How does a binder grip a helical surface where greasy side chains lie among charges of both signs? That is the problem posed by this site on the UPF0122 protein UU142 from Ureaplasma, where leucines and tyrosines mingle with lysines and acidic residues. Covering the nonpolar parts means approaching charged groups that otherwise have water for company.

The target sequence is: MLNKNKRWYLIALYDIYQGLLTTKQCEYFNLHYFKDLSFSEIAELKEISKSAISDCLNKVCDQLLKYEQALLIYEKNKKRNDLYTLINDSELVKKLKDI

The starting binder is a nanobody with this sequence: EVQLVESGGGLVQPGGSLTLSCAASGSTRTFFAMAWYRQAPGKKRELVAEINVGGSTNYMDSVKGRFTISRDNAKNSVYLQMNSLRAEDTAVYYCAAVQINDGGEFETHWGQGTLVTVSS

Predicted structure:
């Protein structure tokens, strides 16, 4: 069974790192992961081969994982958010989240 | 082709320690996550520990504080340090690695398993 948490994590990385991807890469990612089109459906819609979609999206997903391995933005945000639960000052927490 | 090879299983006394290792080969793509599962006789396979590409971990409740999962990206390897072992930890331990397959779906690859026996 595909775990919802794994798909959610990939989407979270995309939200962080999508500015490092090309417009075409983002378009294909959005069609598959947000619009729920299969690779075959995207291939028909865009009039390209299924293998071209697969190659592009697998490269995108691999790049997102490599960005997180190097930059750790998701992991550090998670650690900061855990610490924020220990702070009783909601205005300070709001300011910390904006950094 | 992805291949996962576990090692480090064996017989140990209660309270003892073992380190499980798993090396992955046969893929040029980054593994989304690596994990350890276990299956005791007559029971369902269950997730023991999981580690994501960023180092975030998840543990089943009964092993928290006793087991530690770690990952070596350079070696494509995952480890499970098991301390304070108990009889109920006796199981076959399976390494798992998660990739996104050619169809865009998450796919889990499995090792053959390594037996851990905790007994006096």
């Amino acid at each position: 069974m595909l775990n919802k948490n794994k798909r959610w994590y990939l989407i979270a990385l995309y939200d962080i790192y999508q500015g490092l991807l090309t417009t075409k890469q983002c378009e294909y990612f959005n069609l598959h992961y947000f619009k729920d089109l299969s690779f075959s459906e995207i291939a028909e819609l865009k009039e390209i081969s299924k293998s071209a979609i697969s190659d592009c999206l697998n490269k995108v997903c691999d790049q997102l994982l490599k960005y997180e391995q190097a930059l750790l933005i998701y992991e550090k945000n998670k650690k900061r958010n855990d610490l924020y639960t220990l702070i009783n000052d909601s205005e300070l927490v709001k300011k910390l989240k904006d950094i | 082709e992805v291949q996962l090879v576990e090692s480090g299983g064996g017989l140990v006394q209660p309270g003892g320690s073992l380190t499980l290792s798993c090396a992955a080969s046969g893929s040029t793509r980054t593994f989304f996550a690596m994990a350890w599962y276990r299956q005791a006789p007559g029971k369902k396979r269950e997730l023991v520990a999981e580690i994501n590409v960023g180092g975030s971990t998840n543990y089943m409740d009964s092993v928290k504080g006793r087991f530690t999962i770690s990952r070596d990206n350079a070696k494509n390897s995952v480890y499970l340090q098991m301390n304070s072992l108990r009889a109920e930890d006796t199981a076959v331990y399976y390494c798992a690695a998660v990739q996104i397959n050619d169809g865009g779906e998450f796919e889990t690859h499995w090792g053959q398993g390594t037996l851990v026996t905790v007994s006096s």

All structures and binding effects here are computed predictions, and none is an experimental measurement. Each design makes one or two swaps in the baseline, meaning the best binder so far, and is compared with it. Swapped residues always belong to the nanobody, whose binding loops are CDR1, CDR2 and CDR3, and the partners they touch belong to the target.

Does the nanobody gain or lose affinity with Ala33→Ser, at a CDR1 position that has no lasting contact with the target? It is predicted to gain, and this design becomes the baseline. Serine finds no regular partner either, so the contacts do not explain the improvement.

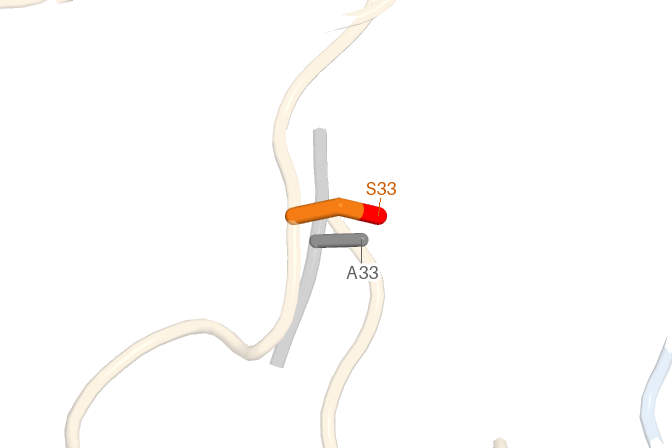
Ala33→Ser is shown with the old side chain gray and the new one orange; target residues, blue in the close-ups, are too distant to appear here. These views use one predicted model apiece and draw its polar contacts as dashes; the description keeps to bonds found in a majority of the models.

What should we expect from Gly103→Leu + Phe106→Trp in CDR3, where the glycine grazes the target's Phe39 and the phenylalanine rests against Asn3, Lys6 and Arg7? Binding is predicted to suffer, and the baseline stays. The variant cannot be placed reliably on the target. Both swaps add bulk, so crowding is plausible, but neither can be singled out.

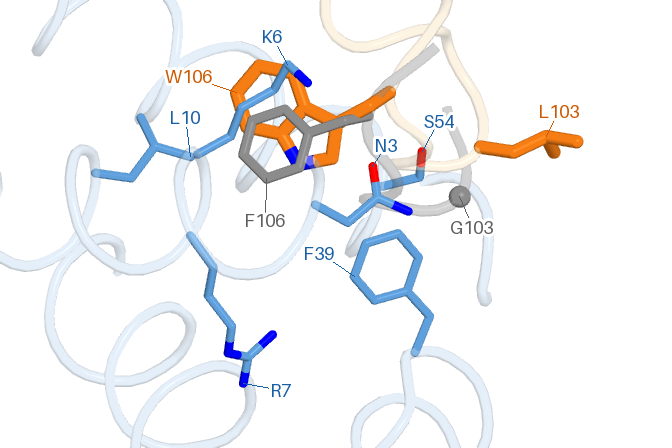
Gly103→Leu + Phe106→Trp is shown with the target's Asn3, Lys6, Arg7 and Phe39.

How is binding affected by Asp102→Asn + Gly103→Asp, given that the CDR3 aspartate hydrogen-bonds to the target's Asn58 and, through its backbone, to Ser54, while the glycine only brushes Phe39? Positively, in the prediction, and both swaps are kept. Asn102 preserves both bonds, and Asp103 forms a salt bridge with the target's Lys50. Elsewhere, binder Arg29 settles against Asp62 and binder Ile100 leaves Leu10. Moving the negative charge one place along the loop probably helps by giving it a positive partner.

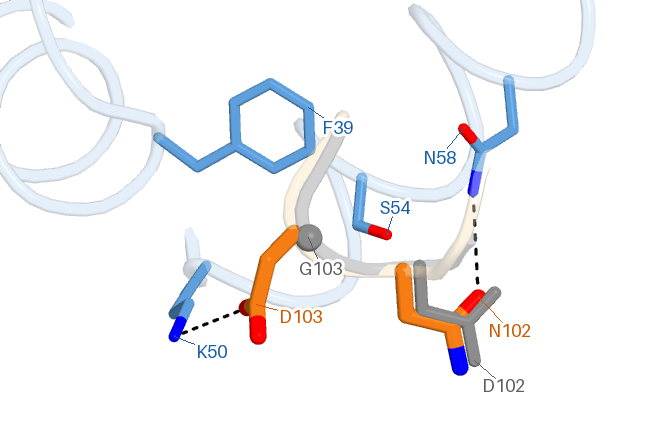
Asp102→Asn + Gly103→Asp appears beside the target's Phe39, Lys50, Ser54 and Asn58.

In CDR2, Ser56 hydrogen-bonds to the target's Glu75 and Lys78, while the binder's own Asn58 has no steady partner. Does Ser56→Gly + Asn58→Asp favour or disfavour binding? It favours binding in the model, and the pair joins the baseline. Gly56 only skims Glu75 and Asp58 remains unpartnered, but binder Asn52 gains a hydrogen bond to Glu75. Binder Ile100 regains Leu10, while Arg29 leaves Asp62. Glycine may let the loop settle differently, though its effect cannot be separated from that of the added charge.

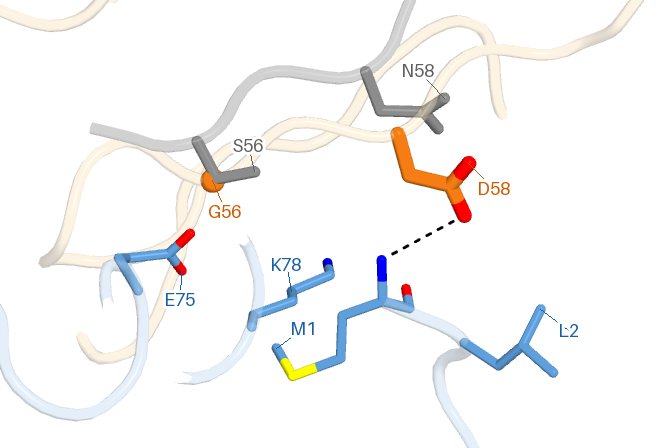
Ser56→Gly + Asn58→Asp is drawn with the target's Met1, Leu2, Glu75 and Lys78.

Is there any penalty from Asn52→Asp, when this CDR2 asparagine lies against the target's Tyr9 and hydrogen-bonds to Glu75? None is predicted, and no bonus either, so the baseline keeps asparagine. Aspartate still meets Tyr9 but trades the hydrogen bond for a negative charge close to Glu75. The two side chains are nearly the same shape, which suggests that fit matters more here than that bond.

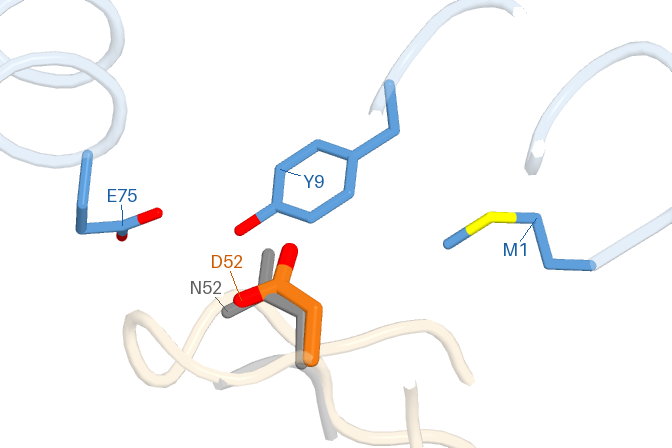
Asn52→Asp is shown near the target's Met1, Tyr9 and Glu75.

Is affinity gained or lost with Glu50→Tyr + Asp58→Ala in CDR2, where the glutamate lightly touches the target's Met1 and Lys6 and the aspartate holds on to nothing? A great deal is lost in the prediction, and the design is dropped. No dependable bound arrangement emerges. Removing two acids may weaken attraction to the region around Lys6, or the tyrosine ring may simply not fit.

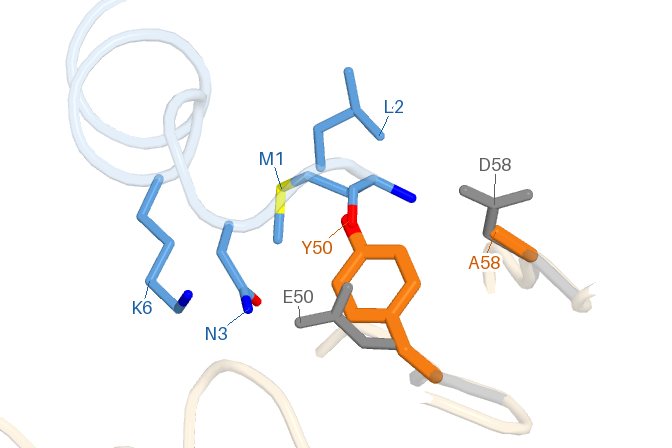
Glu50→Tyr + Asp58→Ala is overlaid on the baseline's pose, with the target's Met1, Leu2, Asn3 and Lys6.

Phe32 in CDR1 sits among the target's Lys6, Tyr9, Leu10 and Leu65, and binder Asn52 still touches Tyr9 and Glu75. What is the expected outcome of Phe32→Ile + Asn52→Asp? Binding is predicted to improve, and both swaps carry forward. Ile32 keeps all those partners except Leu10, and Asp52 lies on Tyr9 near the like-charged Glu75. In CDR3, Ile100 loses Leu10 and Asn102 loses its bond to the target's Asn58. Since Asn52→Asp alone is neutral, isoleucine probably supplies the gain, perhaps because a compact branched group suits this patch better than a ring.

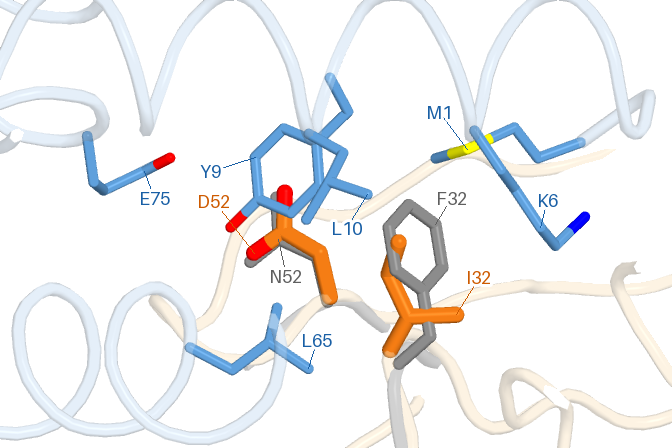
Phe32→Ile + Asn52→Asp appears with the target's Lys6, Tyr9, Leu10, Leu65 and Glu75.

How does binding respond to Ile100→Ala + Asn101→Arg in CDR3, where the isoleucine presses on the target's Cys61 and the asparagine skims Phe39 and Asn58? Negatively, the model says, so neither swap is kept. Alanine scarcely reaches Cys61 and Asn58, and arginine gains no firmer hold than asparagine. Binder Asn102 recovers its bond to Asn58, but Asp103 loses its salt bridge to Lys50. Thinner nonpolar packing and the broken charge pair could both contribute.

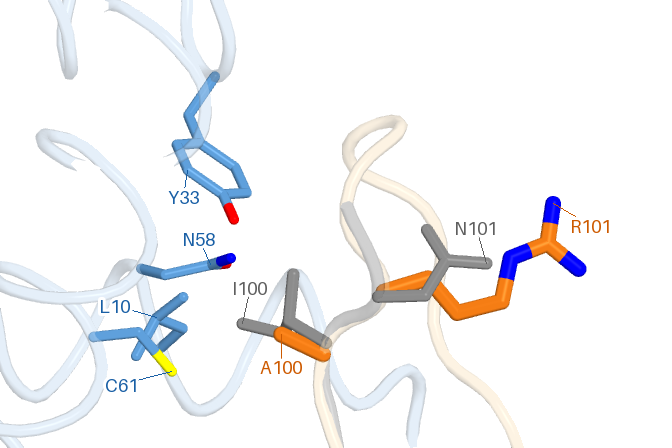
Ile100→Ala + Asn101→Arg is shown with the target's Leu10, Tyr33, Asn58 and Cys61.

Does Asp52→Ile, which replaces an acid lying against the target's Tyr9 and close to Glu75, work for or against binding? It works against predicted binding, and aspartate stays. Isoleucine removes the like-charge pairing and contacts both Tyr9 and Met1, but neighbouring binder Val53 loses Glu68. Since asparagine and aspartate fare alike, this position seems to prefer a small polar group to a branched hydrocarbon.

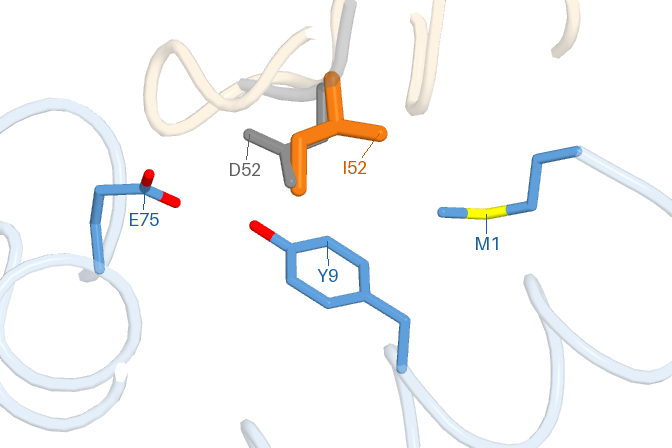
Asp52→Ile is drawn beside the target's Met1, Tyr9 and Glu75.

Gly54 in CDR2 grazes the target's Tyr9, Glu68, Leu72 and Glu75, and binder Asn101 grazes Phe39 and Asn58. Does Gly54→Asp + Asn101→Asp carry a penalty? Yes, a large predicted one, and the baseline stands. Asp54 hydrogen-bonds to Tyr9 but presses against Glu68, with Glu75 also near. Binder Val53 loses Glu68, and Asp101 retains only a faint touch on Asn58. Repulsion from the two glutamates probably outweighs the new bond, although the CDR3 swap may share the blame.

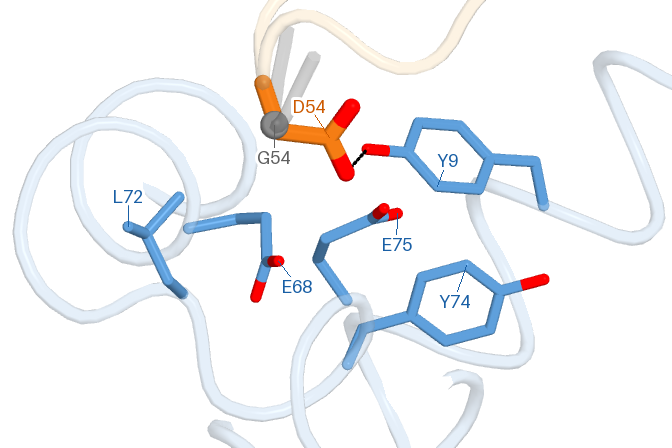
Gly54→Asp is shown among the target's Tyr9, Glu68, Leu72 and Glu75.

Thr30 in CDR1 hydrogen-bonds to the target's Asp62 through both backbone and side chain and leans on Leu65, while binder Asp52 sits by Tyr9 and Glu75. Does affinity rise or fall with Thr30→Val + Asp52→Asn? Neither; predicted affinity is about the same, and the baseline is retained. Valine gives up the bonds but nestles against Asp62, Leu65 and Lys66. Binder Arg29 gains a salt bridge to Asp62, and both Asn52 and the Gly56 backbone bond to Glu75. These gains may offset what threonine provided.

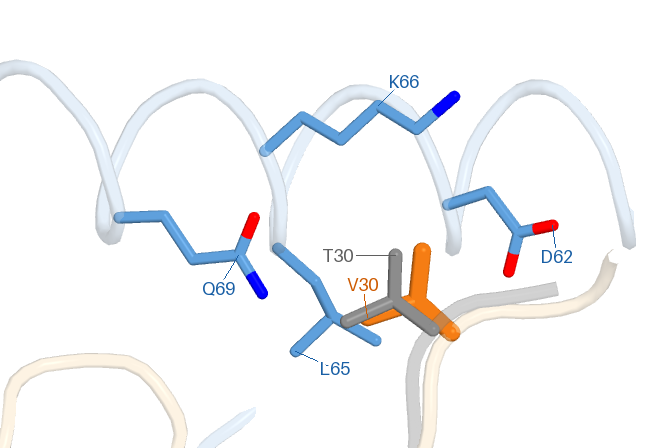
Thr30→Val appears with the target's Asp62, Leu65, Lys66 and Gln69.

How should Asp52→Glu + Ile100→Val compare with the baseline, whose aspartate meets the target's Tyr9 near Glu75 and whose isoleucine rests on Cys61? Binding is expected to be weaker, and the design is set aside. Glu52 reaches Lys78 for a salt bridge yet remains near Glu75, while valine only brushes Tyr33, Asn58 and Cys61. Binder Asn102 regains Asn58, but Glu50 loses the packing and hydrogen bond it makes with Met1 in the baseline. The losses around Cys61 and Met1 may cost more than the new bridge repays.

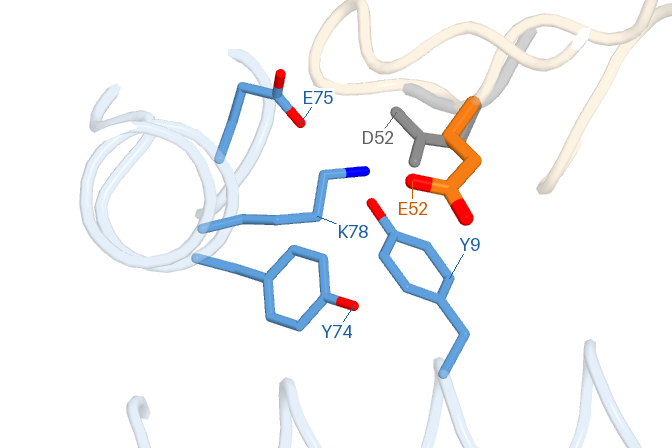
Asp52→Glu is shown with the target's Tyr9, Tyr74, Glu75 and Lys78.

What happens to binding with Gly54→Lys + Gly104→Ile, when the first glycine skims the target's Tyr9, Glu68, Leu72 and Glu75 and the second, in CDR3, skims His32, Tyr33 and Phe39? Predicted binding falls sharply, and both glycines stay. The model finds no trustworthy placement for this variant. Lysine might seem a match for the glutamates, but designs with either charge at position 54 fare badly. Space or backbone flexibility may be the constraint, though each of those designs includes a second swap.

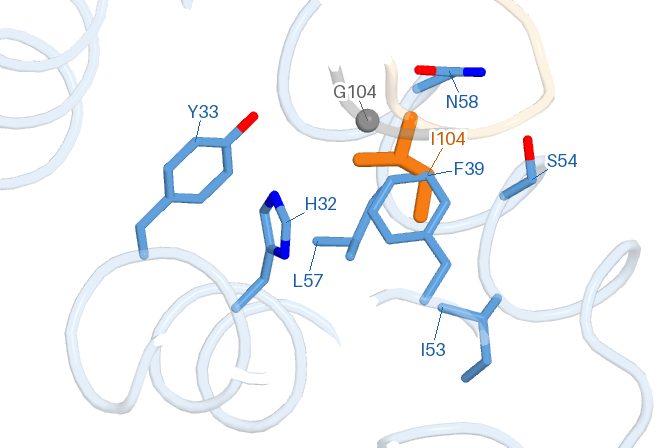
Gly104→Ile is overlaid on the baseline's pose near the target's His32, Tyr33 and Phe39.

Is binding favoured or disfavoured by Ser33→Lys + Ile100→His, which replaces a serine just touching the target's Lys6 and the isoleucine on Cys61? It is strongly disfavoured in the model, and the baseline holds. Histidine leaves Cys61, hydrogen-bonds to the target's Tyr33 and Asn58 and meets Phe39. Lysine grazes Leu2 and Asn5, while binder Glu50 loses both its hold on Met1 and its salt bridge to Lys6. The added positive charge may disturb that pairing, and histidine's polar bonds may be a poor substitute for nonpolar packing.

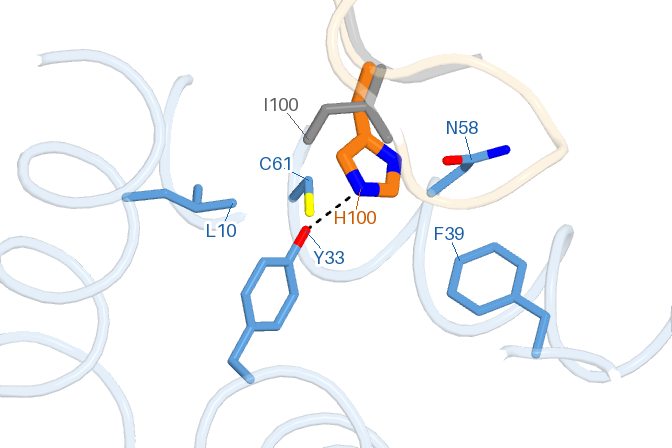
Ile100→His is drawn with the target's Tyr33, Phe39, Asn58 and Cys61.

Is there a cost to Ser33→Gly + Ile100→Val, which trims the same two residues beside the target's Lys6 and Cys61? Yes, a penalty is predicted, and neither swap is adopted. Glycine still grazes Lys6, and valine makes only glancing contact with Tyr33, Asn58 and Cys61, although binder Asn102 regains its bond to Asn58. Both valine designs lose ground, which hints that isoleucine's extra carbon matters, though valine is not tested alone.

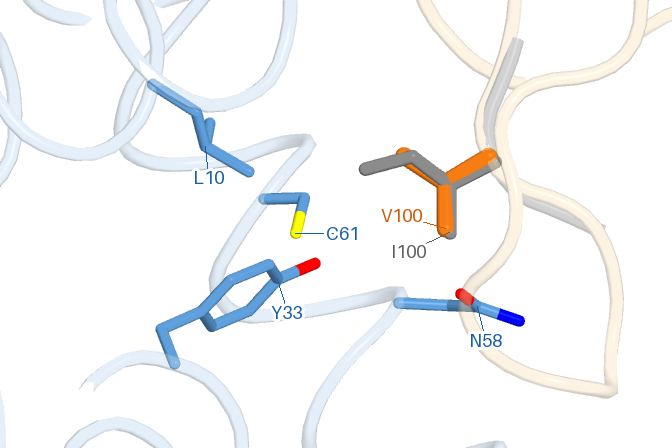
Ile100→Val appears beside the target's Leu10, Tyr33, Asn58 and Cys61.

Does the binder gain or lose affinity with Phe31→Pro + Gly56→Ala, where the CDR1 phenylalanine has no stable target contact and the glycine brushes the target's Glu75 and Lys78? It is predicted to lose heavily, so the baseline stays. Contacts at the swapped positions hardly change, but binder Thr30 loses its bonds to Asp62 and its packing on Leu65. New contacts from binder Arg29, Ser33 and Asn102 do not rescue the design. Proline restricts the backbone and may distort CDR1, or the lost ring may have supported the loop.

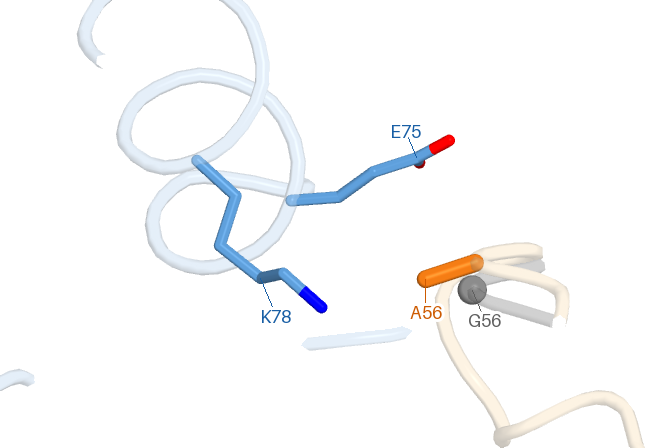
Gly56→Ala is shown next to the target's Glu75 and Lys78.

Val53 in CDR2 fits against the target's Tyr9, Leu65, Glu68 and Gln69, and the backbone of binder Asn102 bonds to Ser54. What is the likely result of Val53→Trp + Asn102→Glu? Predicted binding is much impaired, and the design is dropped. Tryptophan touches and hydrogen-bonds to Gln69 and Leu65, the latter bond going to the backbone, but abandons Tyr9 and Glu68. Glu102 keeps the Ser54 bond. Binder Thr30 loses its backbone bond to Asp62, and framework Asn73 loses Gln69, suggesting that the large ring displaces its neighbours, though the added acid could also matter.

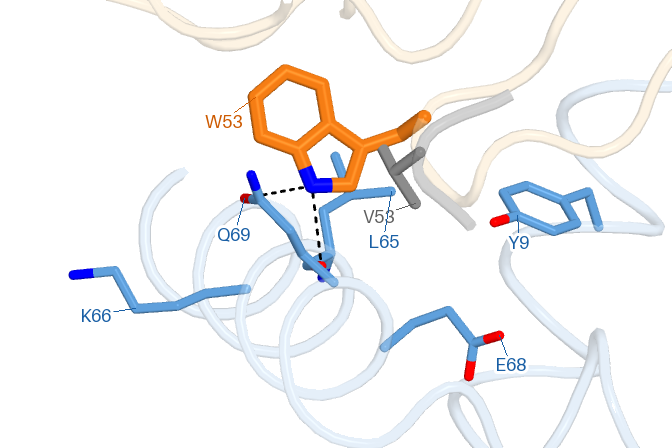
Val53→Trp is drawn among the target's Tyr9, Leu65, Glu68 and Gln69.

How is binding affected by Ile32→Met + Asp103→Tyr, replacing the isoleucine against the target's Lys6, Tyr9 and Leu65 and the aspartate paired with Lys50? Negatively, by the computation, and the baseline is unchanged. Methionine keeps those partners and adds Leu10, whereas tyrosine forfeits the salt bridge and merely brushes Phe39. Binder Ile100 and Asn102 regain Leu10 and Asn58 respectively, but Glu50 lets go of Met1. The lost charge pair is a plausible cause, though methionine's share is unknown.

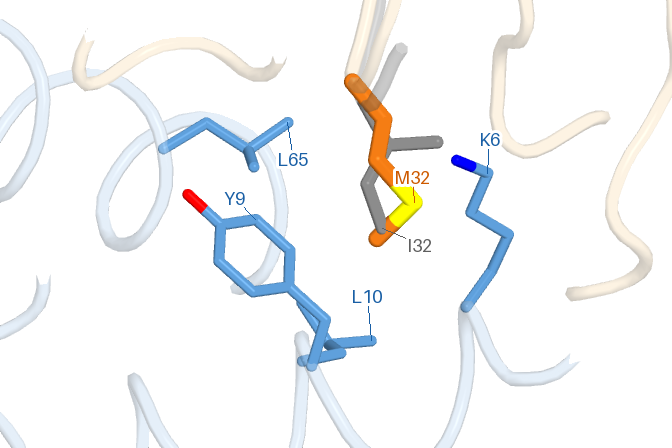
Ile32→Met is shown with the target's Lys6, Tyr9, Leu10 and Leu65.

Does Phe31→Glu + Gly56→Asn help or hinder binding, given that the phenylalanine has no steady partner and the glycine lightly touches the target's Glu75 and Lys78? It is predicted to hinder binding, and neither swap is kept. Glu31 finds no partner, Asn56 leans on Lys78, and binder Glu50 loses its hold on Met1. Both designs that alter positions 31 and 56 do worse, so one or both may help shape their loops.

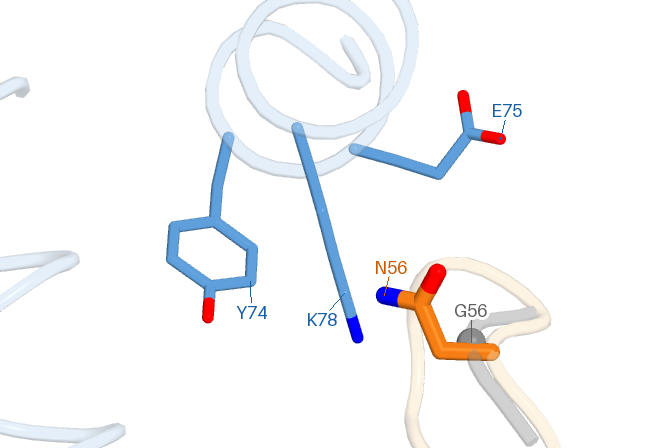
Gly56→Asn appears with the target's Tyr74, Glu75 and Lys78.

The best design overall therefore carries Phe32→Ile + Ala33→Ser + Asn52→Asp + Ser56→Gly + Asn58→Asp + Asp102→Asn + Gly103→Asp. It is predicted to bind far better than the starting nanobody, and its interface is modelled with confidence.

Its sequence is: EVQLVESGGGLVQPGGSLTLSCAASGSTRTFISMAWYRQAPGKKRELVAEIDVGGGTDYMDSVKGRFTISRDNAKNSVYLQMNSLRAEDTAVYYCAAVQINNDGEFETHWGQGTLVTVSS

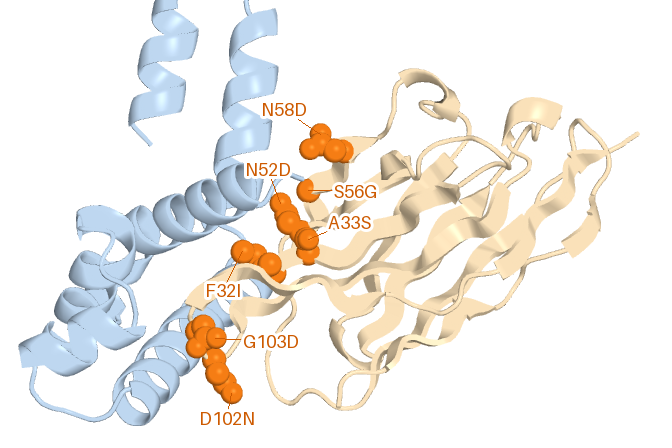
The whole final complex is shown with the target pale blue, the binder pale orange and the side chains that differ from the start as orange spheres.

What, then, does this target want? The predictions favour a centre of moderately sized, branched nonpolar side chains: binder Ile32 against the target's Lys6, Tyr9 and Leu65, Val53 against Tyr9, Leu65, Glu68 and Gln69, and Ile100 on Cys61. Binder Val98 and Phe106 add packing around Lys6. They also favour acids that face lysines, with binder Glu50 pairing with Lys6 while holding Met1, and Asp103 pairing with Lys50. Binder Asn102 bonds to Ser54 through its backbone, and Thr30 bonds to Asp62, although one design with valine there fares comparably. Binder position 52 accepts asparagine or aspartate against Tyr9.

The predictions argue against isoleucine at binder position 52, bulk at 53, a charge at 54, lysine at 33, a smaller or polar residue at 100, and removal of the lysine-facing acids. They also favour leaving binder Phe31 and the glycines at 54, 56 and 104 in place. Most of these cautions come from paired swaps and remain inferences, but several designs suggest that a new hydrogen bond or salt bridge is a poor bargain when it unsettles the contacts already there.